# Interface mutations in a minibinder directed at CheY

The binder covered a surface of the Endozoicomonas chemotaxis protein CheY where an isoleucine-rich helix lay beside a proline-containing loop, forming a hydrophobic patch with polar and acidic margins. Nothing was tested experimentally; all structures and effects on binding were model predictions.

Target sequence: MGTASPPLVTILYAEDDEDIRSIVEITLQNFSDFRLIICNGGGEAIKMADKSSPDMVLLDVMMPDVDGITVLKALKQREDFQNVPIVLMTAKVQKHEIEQFKALGAIDVIVKPFDPITLADQLTAIWNQYHTGHHPG

Starting minibinder, 71 residues: DIKREYEIVKKIVPESNEDARENIEYMEIILKLIENGGRLDPEDRDRAREIFYRFLKKVVEDYIEFRRRRR

Modelled complex:
């Protein structure tokens, strides 16, 4: 049908809340074969980005040490992350805020509460859209 | 039964109580995961149930504080 996307294998995921982090981990492990690099905050996300080559980065916005927007900006300034899609997760978001996040370089925004049954499919769909940029008619 | 507990708190906690509403949303996520993710191994199921009860505790604490302010 179209050009096949490379597989989404490795996701770097940052979330400071231990319980939310655990639920996302259990969810993605149950509904996907993704390899997760799990970080307990924005500082660890930046540190682990130095040590890894994730296919996608998934960031909670509200993290007390380094927020997800700050991580997004830091990663997007790096040559090695120019072609790594970065997805934000956030609660309590208005339409104009989503557009602002996308203008800052986020490829998409997942509004919490997420659906645990479809989260992995949602991430795969974002990945495929990022890589297939054209839909010849 | 976690489904019954979720239904009770969803019913009695006002939607205007935003602090509790966020925690109830996570209880709903966990319930969906446990009920629809039927292939969770026992350890992951136990972890999810434990986390559910931690969110439930937060909901109860928020609800008690909410009622105290309203008299």
């Amino acid at each position: 049908m179209g050009t096949a996307s490379p597989p989404l294998v490795t996701i770097l995921y940052a979330e400071d809340d231990e319980d939310i982090r655990s639920i996302v981990e259990i969810t993605l492990q149950n509904f996907s074969d993704f390899r997760l690099i799990i970080c307990n905050g924005g500082g660890e996300a930046i540190k682990m980005a130095d040590k890894s080559s994730p296919d996608m980065v998934l960031l909670d916005v509200m993290m007390p040490d380094v927020d997800g927007i700050t991580v997004l900006k830091a990663l997007k300034q790096r040559e090695d992350f120019q072609n790594v899609p970065i997805v934000l997760m956030t609660a309590k978001v208005q339409k104009h805020e989503i557009e602002q996040f996308k203008a800052l370089g986020a490829i998409d925004v997942i509004v919490k509460p997420f659906d645990p049954i479809t989260l992995a499919d949602q991430l795969t769909a974002i990945w495929n859209q990022y890589h297939t940029g054209h839909h010849p008619g | 039964d976690i489904k019954r507990e979720y239904e009770i708190v969803k019913k009695i906690v006002p939607e205007s109580n935003e602090d509790a509403r966020e925690n109830i949303e996570y209880m709903e996520i966990i319930l969906k995961l446990i009920e629809n993710g039927g292939r969770l191994d026992p350890e992951d199921r136990d972890r999810a149930r434990e986390i559910f009860y931690r969110f439930l505790k937060k909901v109860v604490e928020d609800y008690i504080e909410f009622r105290r302010r309203r008299r």

The binder engaged this surface through helices 2 and 3 and their connecting loop. Each variant was compared with the parent sequence, the best design up to that point. Mutations always refer to the binder.

## Helix 2 and the hydrophobic patch

The pair p.Glu25Pro and p.Leu33Lys was predicted to diminish binding greatly. Binder Glu25 had rested on target Pro113, and Leu33 on target Ile26, but the variant could not be placed reliably. Proline may have distorted the helix, and lysine would bring charge into a nonpolar site.

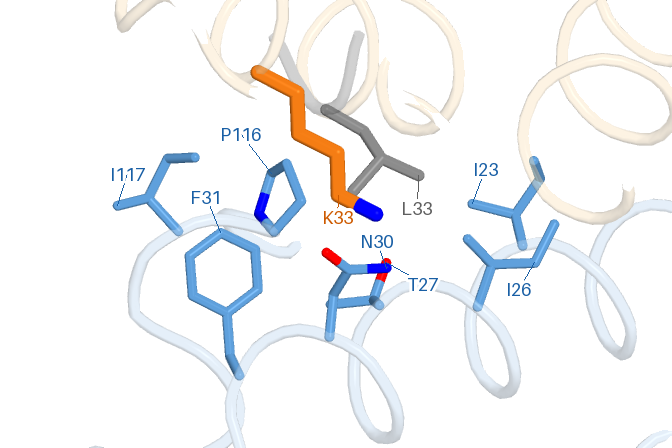
Mutation p.Leu33Lys overlaid on the parent pose (old side chain gray, new orange), with target Ile23, Ile26 and Pro116 in blue. The close-ups each come from a single predicted structure, whose polar contacts are dashed; only those that persist from model to model count as bonds in the text.

For p.Ile30Met with p.Asn36Lys, the predicted effect was strongly negative. Methionine still met target Ile23, but lysine only grazed target Ile117, against which asparagine had packed. Contacts shifted elsewhere, including loss of binder Ile29 from target Phe114, suggesting a disturbed fit.

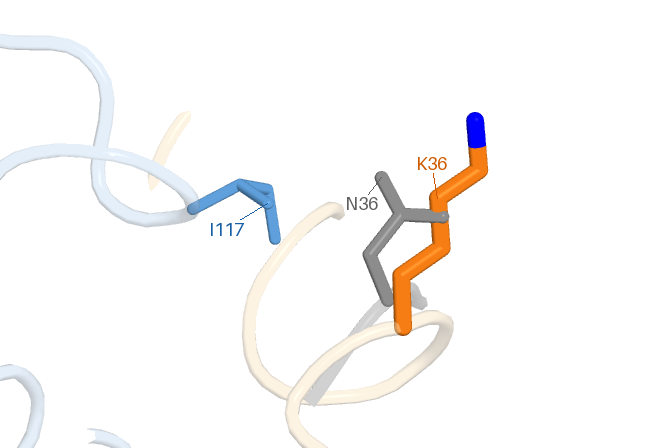
Mutation p.Asn36Lys beside target Ile117.

## The paired binder helices

A variant carrying p.Tyr26Gln and p.Ile51Lys ranked lower. Glutamine retained target Ile20, while lysine kept isoleucine's contacts and added a salt bridge to target Asp19. The added polar interactions may not have repaid the loss of hydrophobic surface.

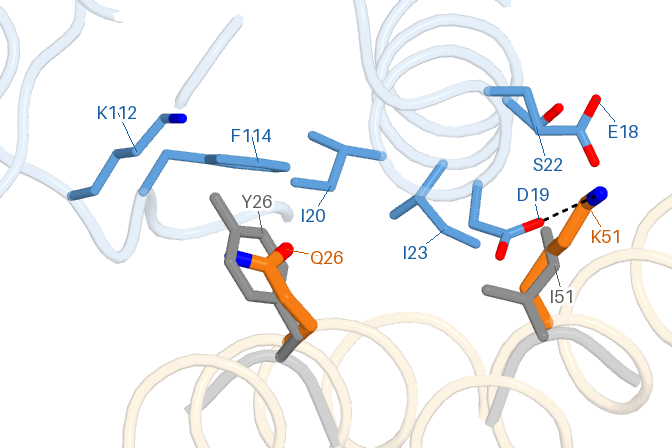
Mutations p.Ile51Lys and p.Tyr26Gln with target Asp19, Ile20, Ser22 and Ile23.

Together, p.Glu25Asn and p.Ala48Thr were predicted to be tolerated, ranking about level with the parent sequence, which was retained. Asparagine lay on target Pro113 as glutamate had, and threonine, like alanine, only brushed target Ile23 and Ile26.

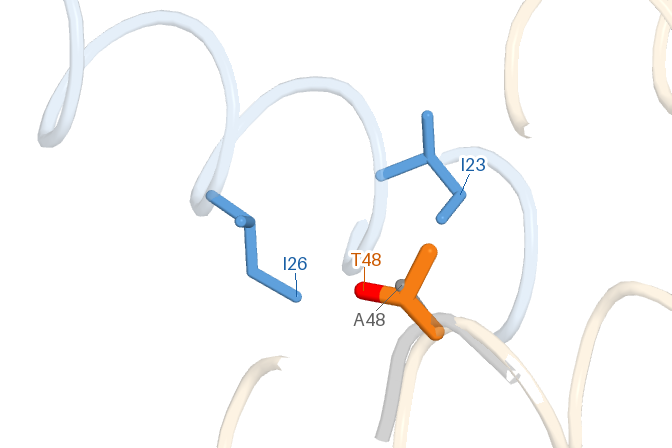
Mutation p.Ala48Thr near target Ile23 and Ile26.

Combining p.Tyr26Met and p.Leu33Phe was predicted to be severely damaging. The original side chains had covered target Ile20 and Ile26, respectively. No dependable binding geometry emerged, so new contacts could not explain the result, although hydrophobicity alone appeared insufficient.

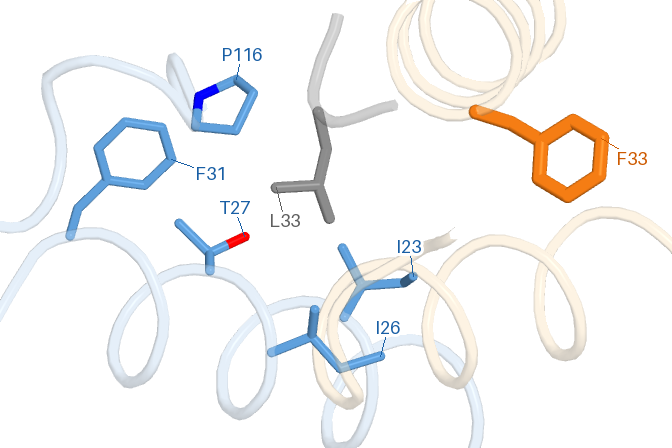
Mutation p.Leu33Phe overlaid on the parent pose, with target Ile26, Thr27 and Phe31.

With p.Arg47Met and p.Ile51Asn, the design ranked far lower. Methionine stayed against target Ile26 but lacked arginine's salt bridge to target Glu25. Asparagine left target Asp19 and hydrogen-bonded to target Ser22, while its amide was probably a poor partner for target Ile23.

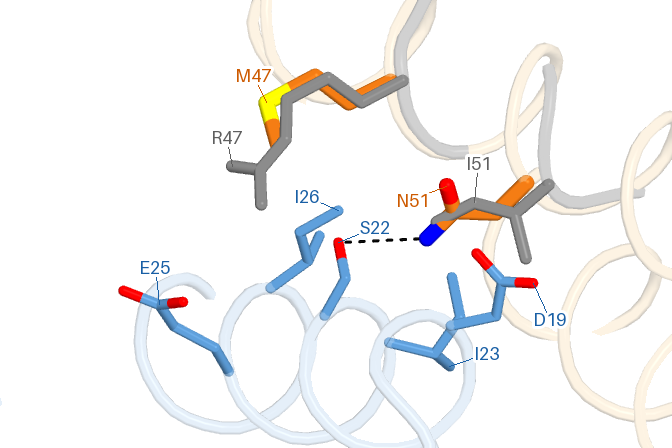
Mutations p.Ile51Asn and p.Arg47Met with target Ser22, Ile23, Glu25 and Ile26.

The mutations p.Tyr26Ala and p.Lys32Phe were predicted to diminish binding sharply. Tyrosine had contacted target Ile20, and lysine target Pro116; the variant's placement was uncertain. Removing the tyrosine ring may have left a gap, though the phenylalanine could also have contributed.

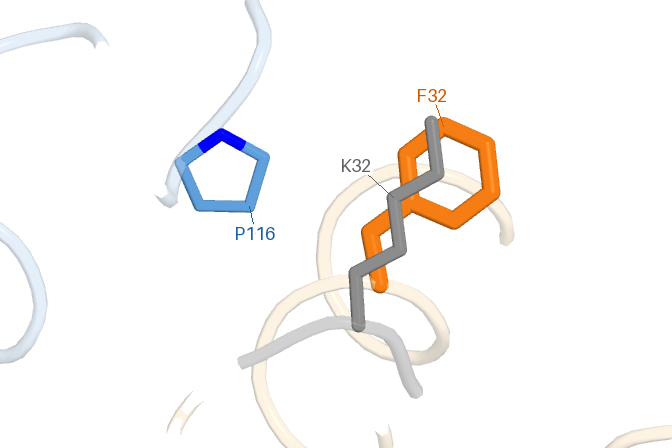
Mutation p.Lys32Phe beside target Pro116.

## The connecting loop and adjoining helices

The predicted effect of p.Ile30Leu with p.Leu40Arg was negative. Binder position 30 remained on target Ile23, but arginine scarcely reached target Asn30, where Leu40 had packed. Binder Leu33 also moved from target Ile26 to Thr27, so either core or loop packing may have suffered.

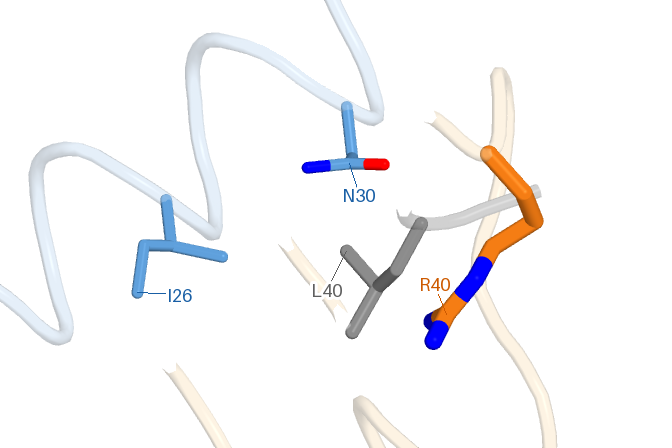
Mutation p.Leu40Arg near target Ile26 and Asn30.

The variant with p.Ile29Tyr and p.Gly37Ile ranked lower. Tyrosine met target Pro113, Phe114 and Pro116, just as isoleucine had, while position 37 lost its faint contact with target Asn30 and Phe31. The ring may have been too bulky, or the loop may have needed glycine's backbone freedom.

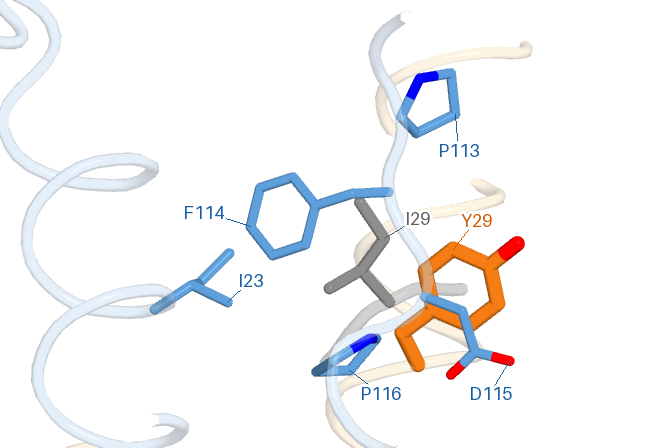
Mutation p.Ile29Tyr with target Pro113, Phe114 and Pro116.

Introducing p.Gly38Ser and p.Arg47Lys was predicted to boost binding, and both entered the parent sequence. Serine lightly touched target Asn30, with which glycine had no stable contact, and neighboring binder Arg39 gained packing and a backbone hydrogen bond there. Binder Leu33 also reached target Ile23. Lysine kept target Ile26 but lost the salt bridge to target Glu25. Better loop seating may have outweighed that loss, although neither mutation was tested alone.

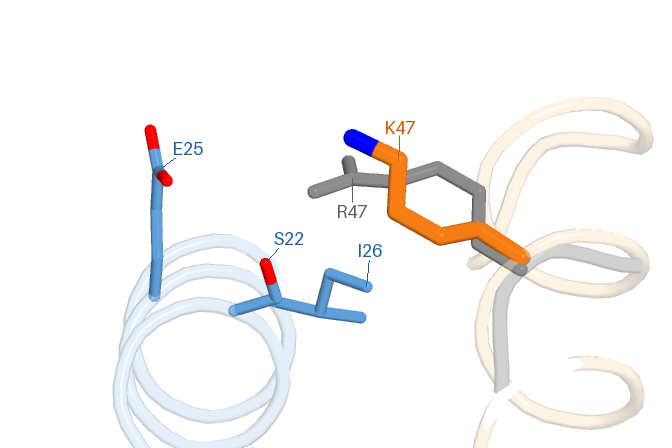
Mutation p.Arg47Lys with target Ser22, Glu25 and Ile26.

## The margins of the patch

Against the updated parent sequence, p.Glu22Tyr with p.Phe55Trp ranked lower. Tyrosine skimmed target Ala91 from a previously unengaged position, and tryptophan added target Ile20 to the existing Asp19 contact. These gains did not explain the decline.

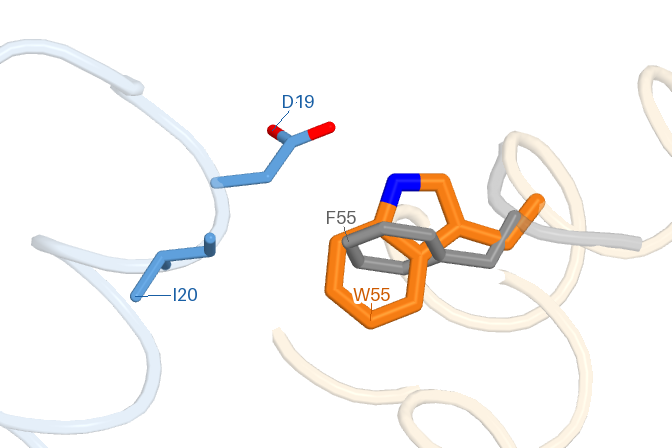
Mutation p.Phe55Trp beside target Asp19 and Ile20.

The pair p.Asn36Met and p.Asp44Arg was predicted to be damaging. Methionine preserved contact with target Ile117, whereas position 44 left target Ile26 to hydrogen-bond with target Gln29. A peripheral hydrogen bond may have been a poor exchange for packing nearer the center.

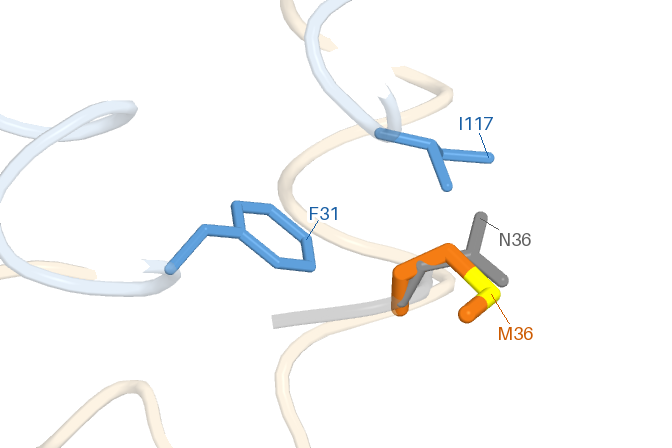
Mutation p.Asn36Met with target Phe31 and Ile117.

For p.Ile30Val with p.Lys32Glu, the predicted effect was markedly negative. Valine still touched target Ile23, with one carbon fewer. Glutamate kept target Pro116 and added Ile117, but placed a negative charge near target Asp115. Repulsion and thinner packing were both plausible causes.

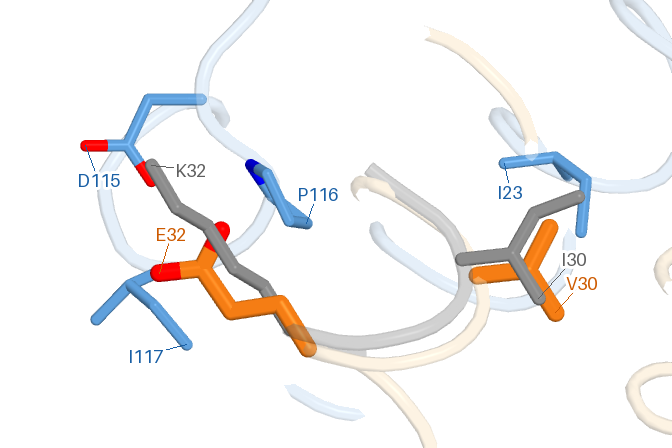
Mutations p.Lys32Glu and p.Ile30Val with target Ile23, Asp115, Pro116 and Ile117.

A variant bearing p.Lys47Asn and p.Arg54Tyr ranked much lower. The shorter asparagine nearly lost contact with target Ile26. Tyrosine remained against target Asp19 but could not reproduce arginine's salt bridge, probably leaving that charge less well compensated.

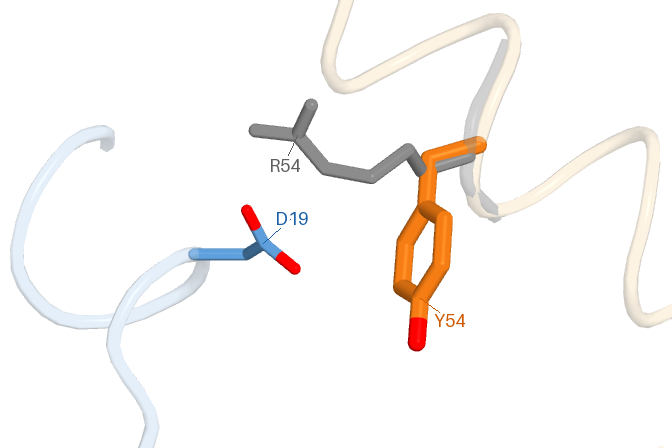
Mutation p.Arg54Tyr beside target Asp19.

## The core and the target's proline loop

Pairing p.Ile29Leu with p.Arg54Tyr was predicted to diminish binding greatly. Leucine held target Phe114 and Pro116 but ceded target Pro113 to binder Tyr26. The salt bridge to target Asp19 again disappeared. Its loss in both variants pointed to binder Arg54 as important, without isolating its effect.

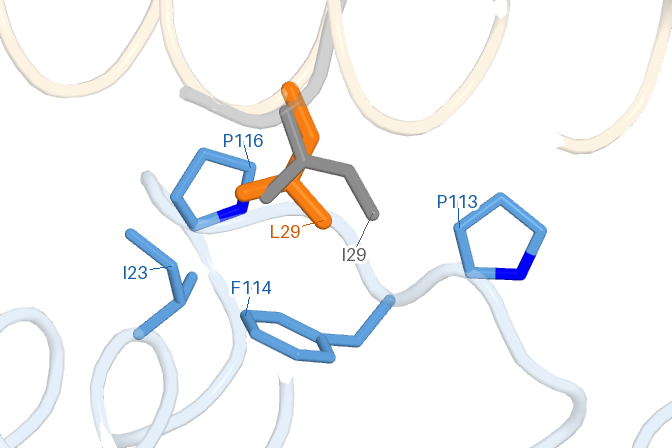
Mutation p.Ile29Leu with target Pro113, Phe114 and Pro116.

Together, p.Tyr26Trp and p.Leu33Phe were predicted to be highly damaging. Tryptophan extended beyond target Ile20 to Lys112, Pro113 and Phe114, and phenylalanine exchanged target Ile23 for Phe31 and Pro116. However, binder Lys32 lost target Pro116, and binder Arg39 released target Asn30. The larger rings may have pushed neighboring parts of the interface apart.

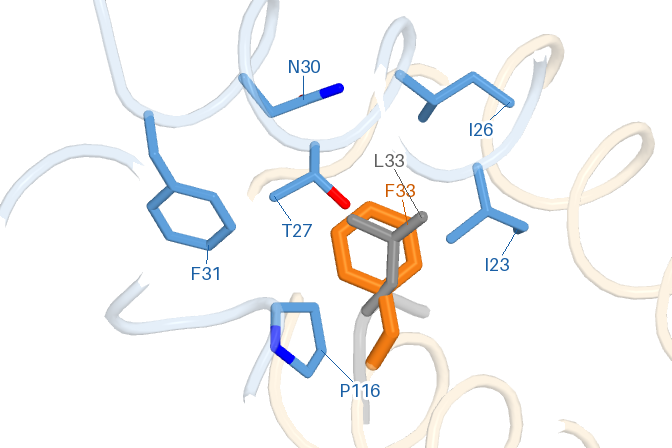
Mutation p.Leu33Phe among target Ile26, Thr27, Phe31 and Pro116.

The combination of p.Ile29Val and p.Ala48Leu was predicted to be advantageous, and both were kept. Valine retained target Phe114 and Pro116, while binder Tyr26 took over target Pro113. Leucine packed against target Ile26, whereas alanine had only grazed target Ile23. Although binder Leu33 lost target Ile23, binder Ser38 and Arg39 gained backbone-mediated hydrogen bonds to target Asn30 and Ser32, respectively. Trimming one helix while filling out the other may have seated the binder better.

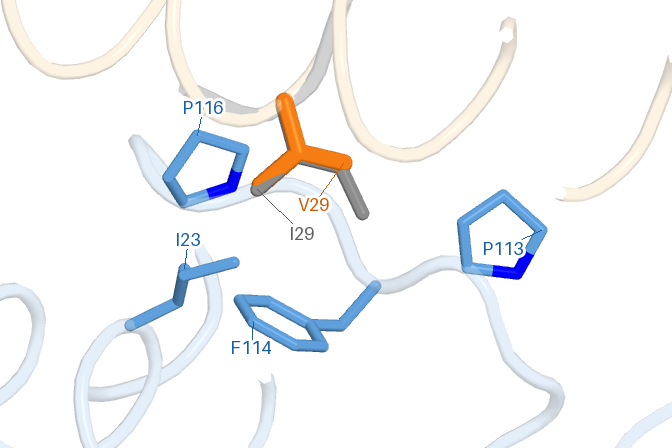
Mutation p.Ile29Val with target Ile23, Pro113, Phe114 and Pro116.

## The whole interface

The best design carried p.Ile29Val, p.Gly38Ser, p.Arg47Lys and p.Ala48Leu, and ranked far higher than the starting design in predicted binding.

Final sequence: DIKREYEIVKKIVPESNEDARENIEYMEVILKLIENGSRLDPEDRDKLREIFYRFLKKVVEDYIEFRRRRR

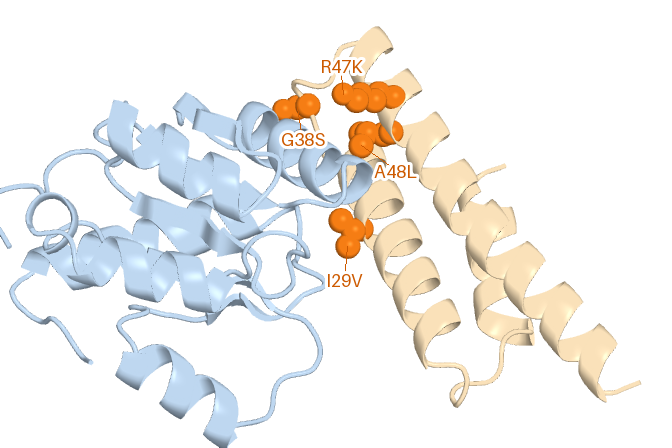
The final complex, with the target pale blue, the binder pale orange and side chains differing from the start as orange spheres.

The predictions favored a closely fitted hydrophobic center: binder Tyr26 on target Ile20 and Pro113, Val29 on target Phe114 and Pro116, Ile30 and Ile51 on target Ile23, and Leu33 and Leu48 on target Ile26. Around it, they favored binder Arg54 paired with target Asp19, Lys32 lying across target Pro116, and a long side chain such as lysine at position 47. In the preferred loop, binder residues 38 to 40 hydrogen-bonded to target Asn30, and Arg39 formed a salt bridge with target Asp33.

Because mutations came in pairs, what to avoid at each position remained an inference. The predictions disfavored variants with aromatic rings at binder positions 29 or 33, polar or charged residues at 33 or 51, an acid at 32, or any tested replacement of Tyr26, Ile30 or Arg54. Overall, they favored matched size and charge over simply reaching more target residues.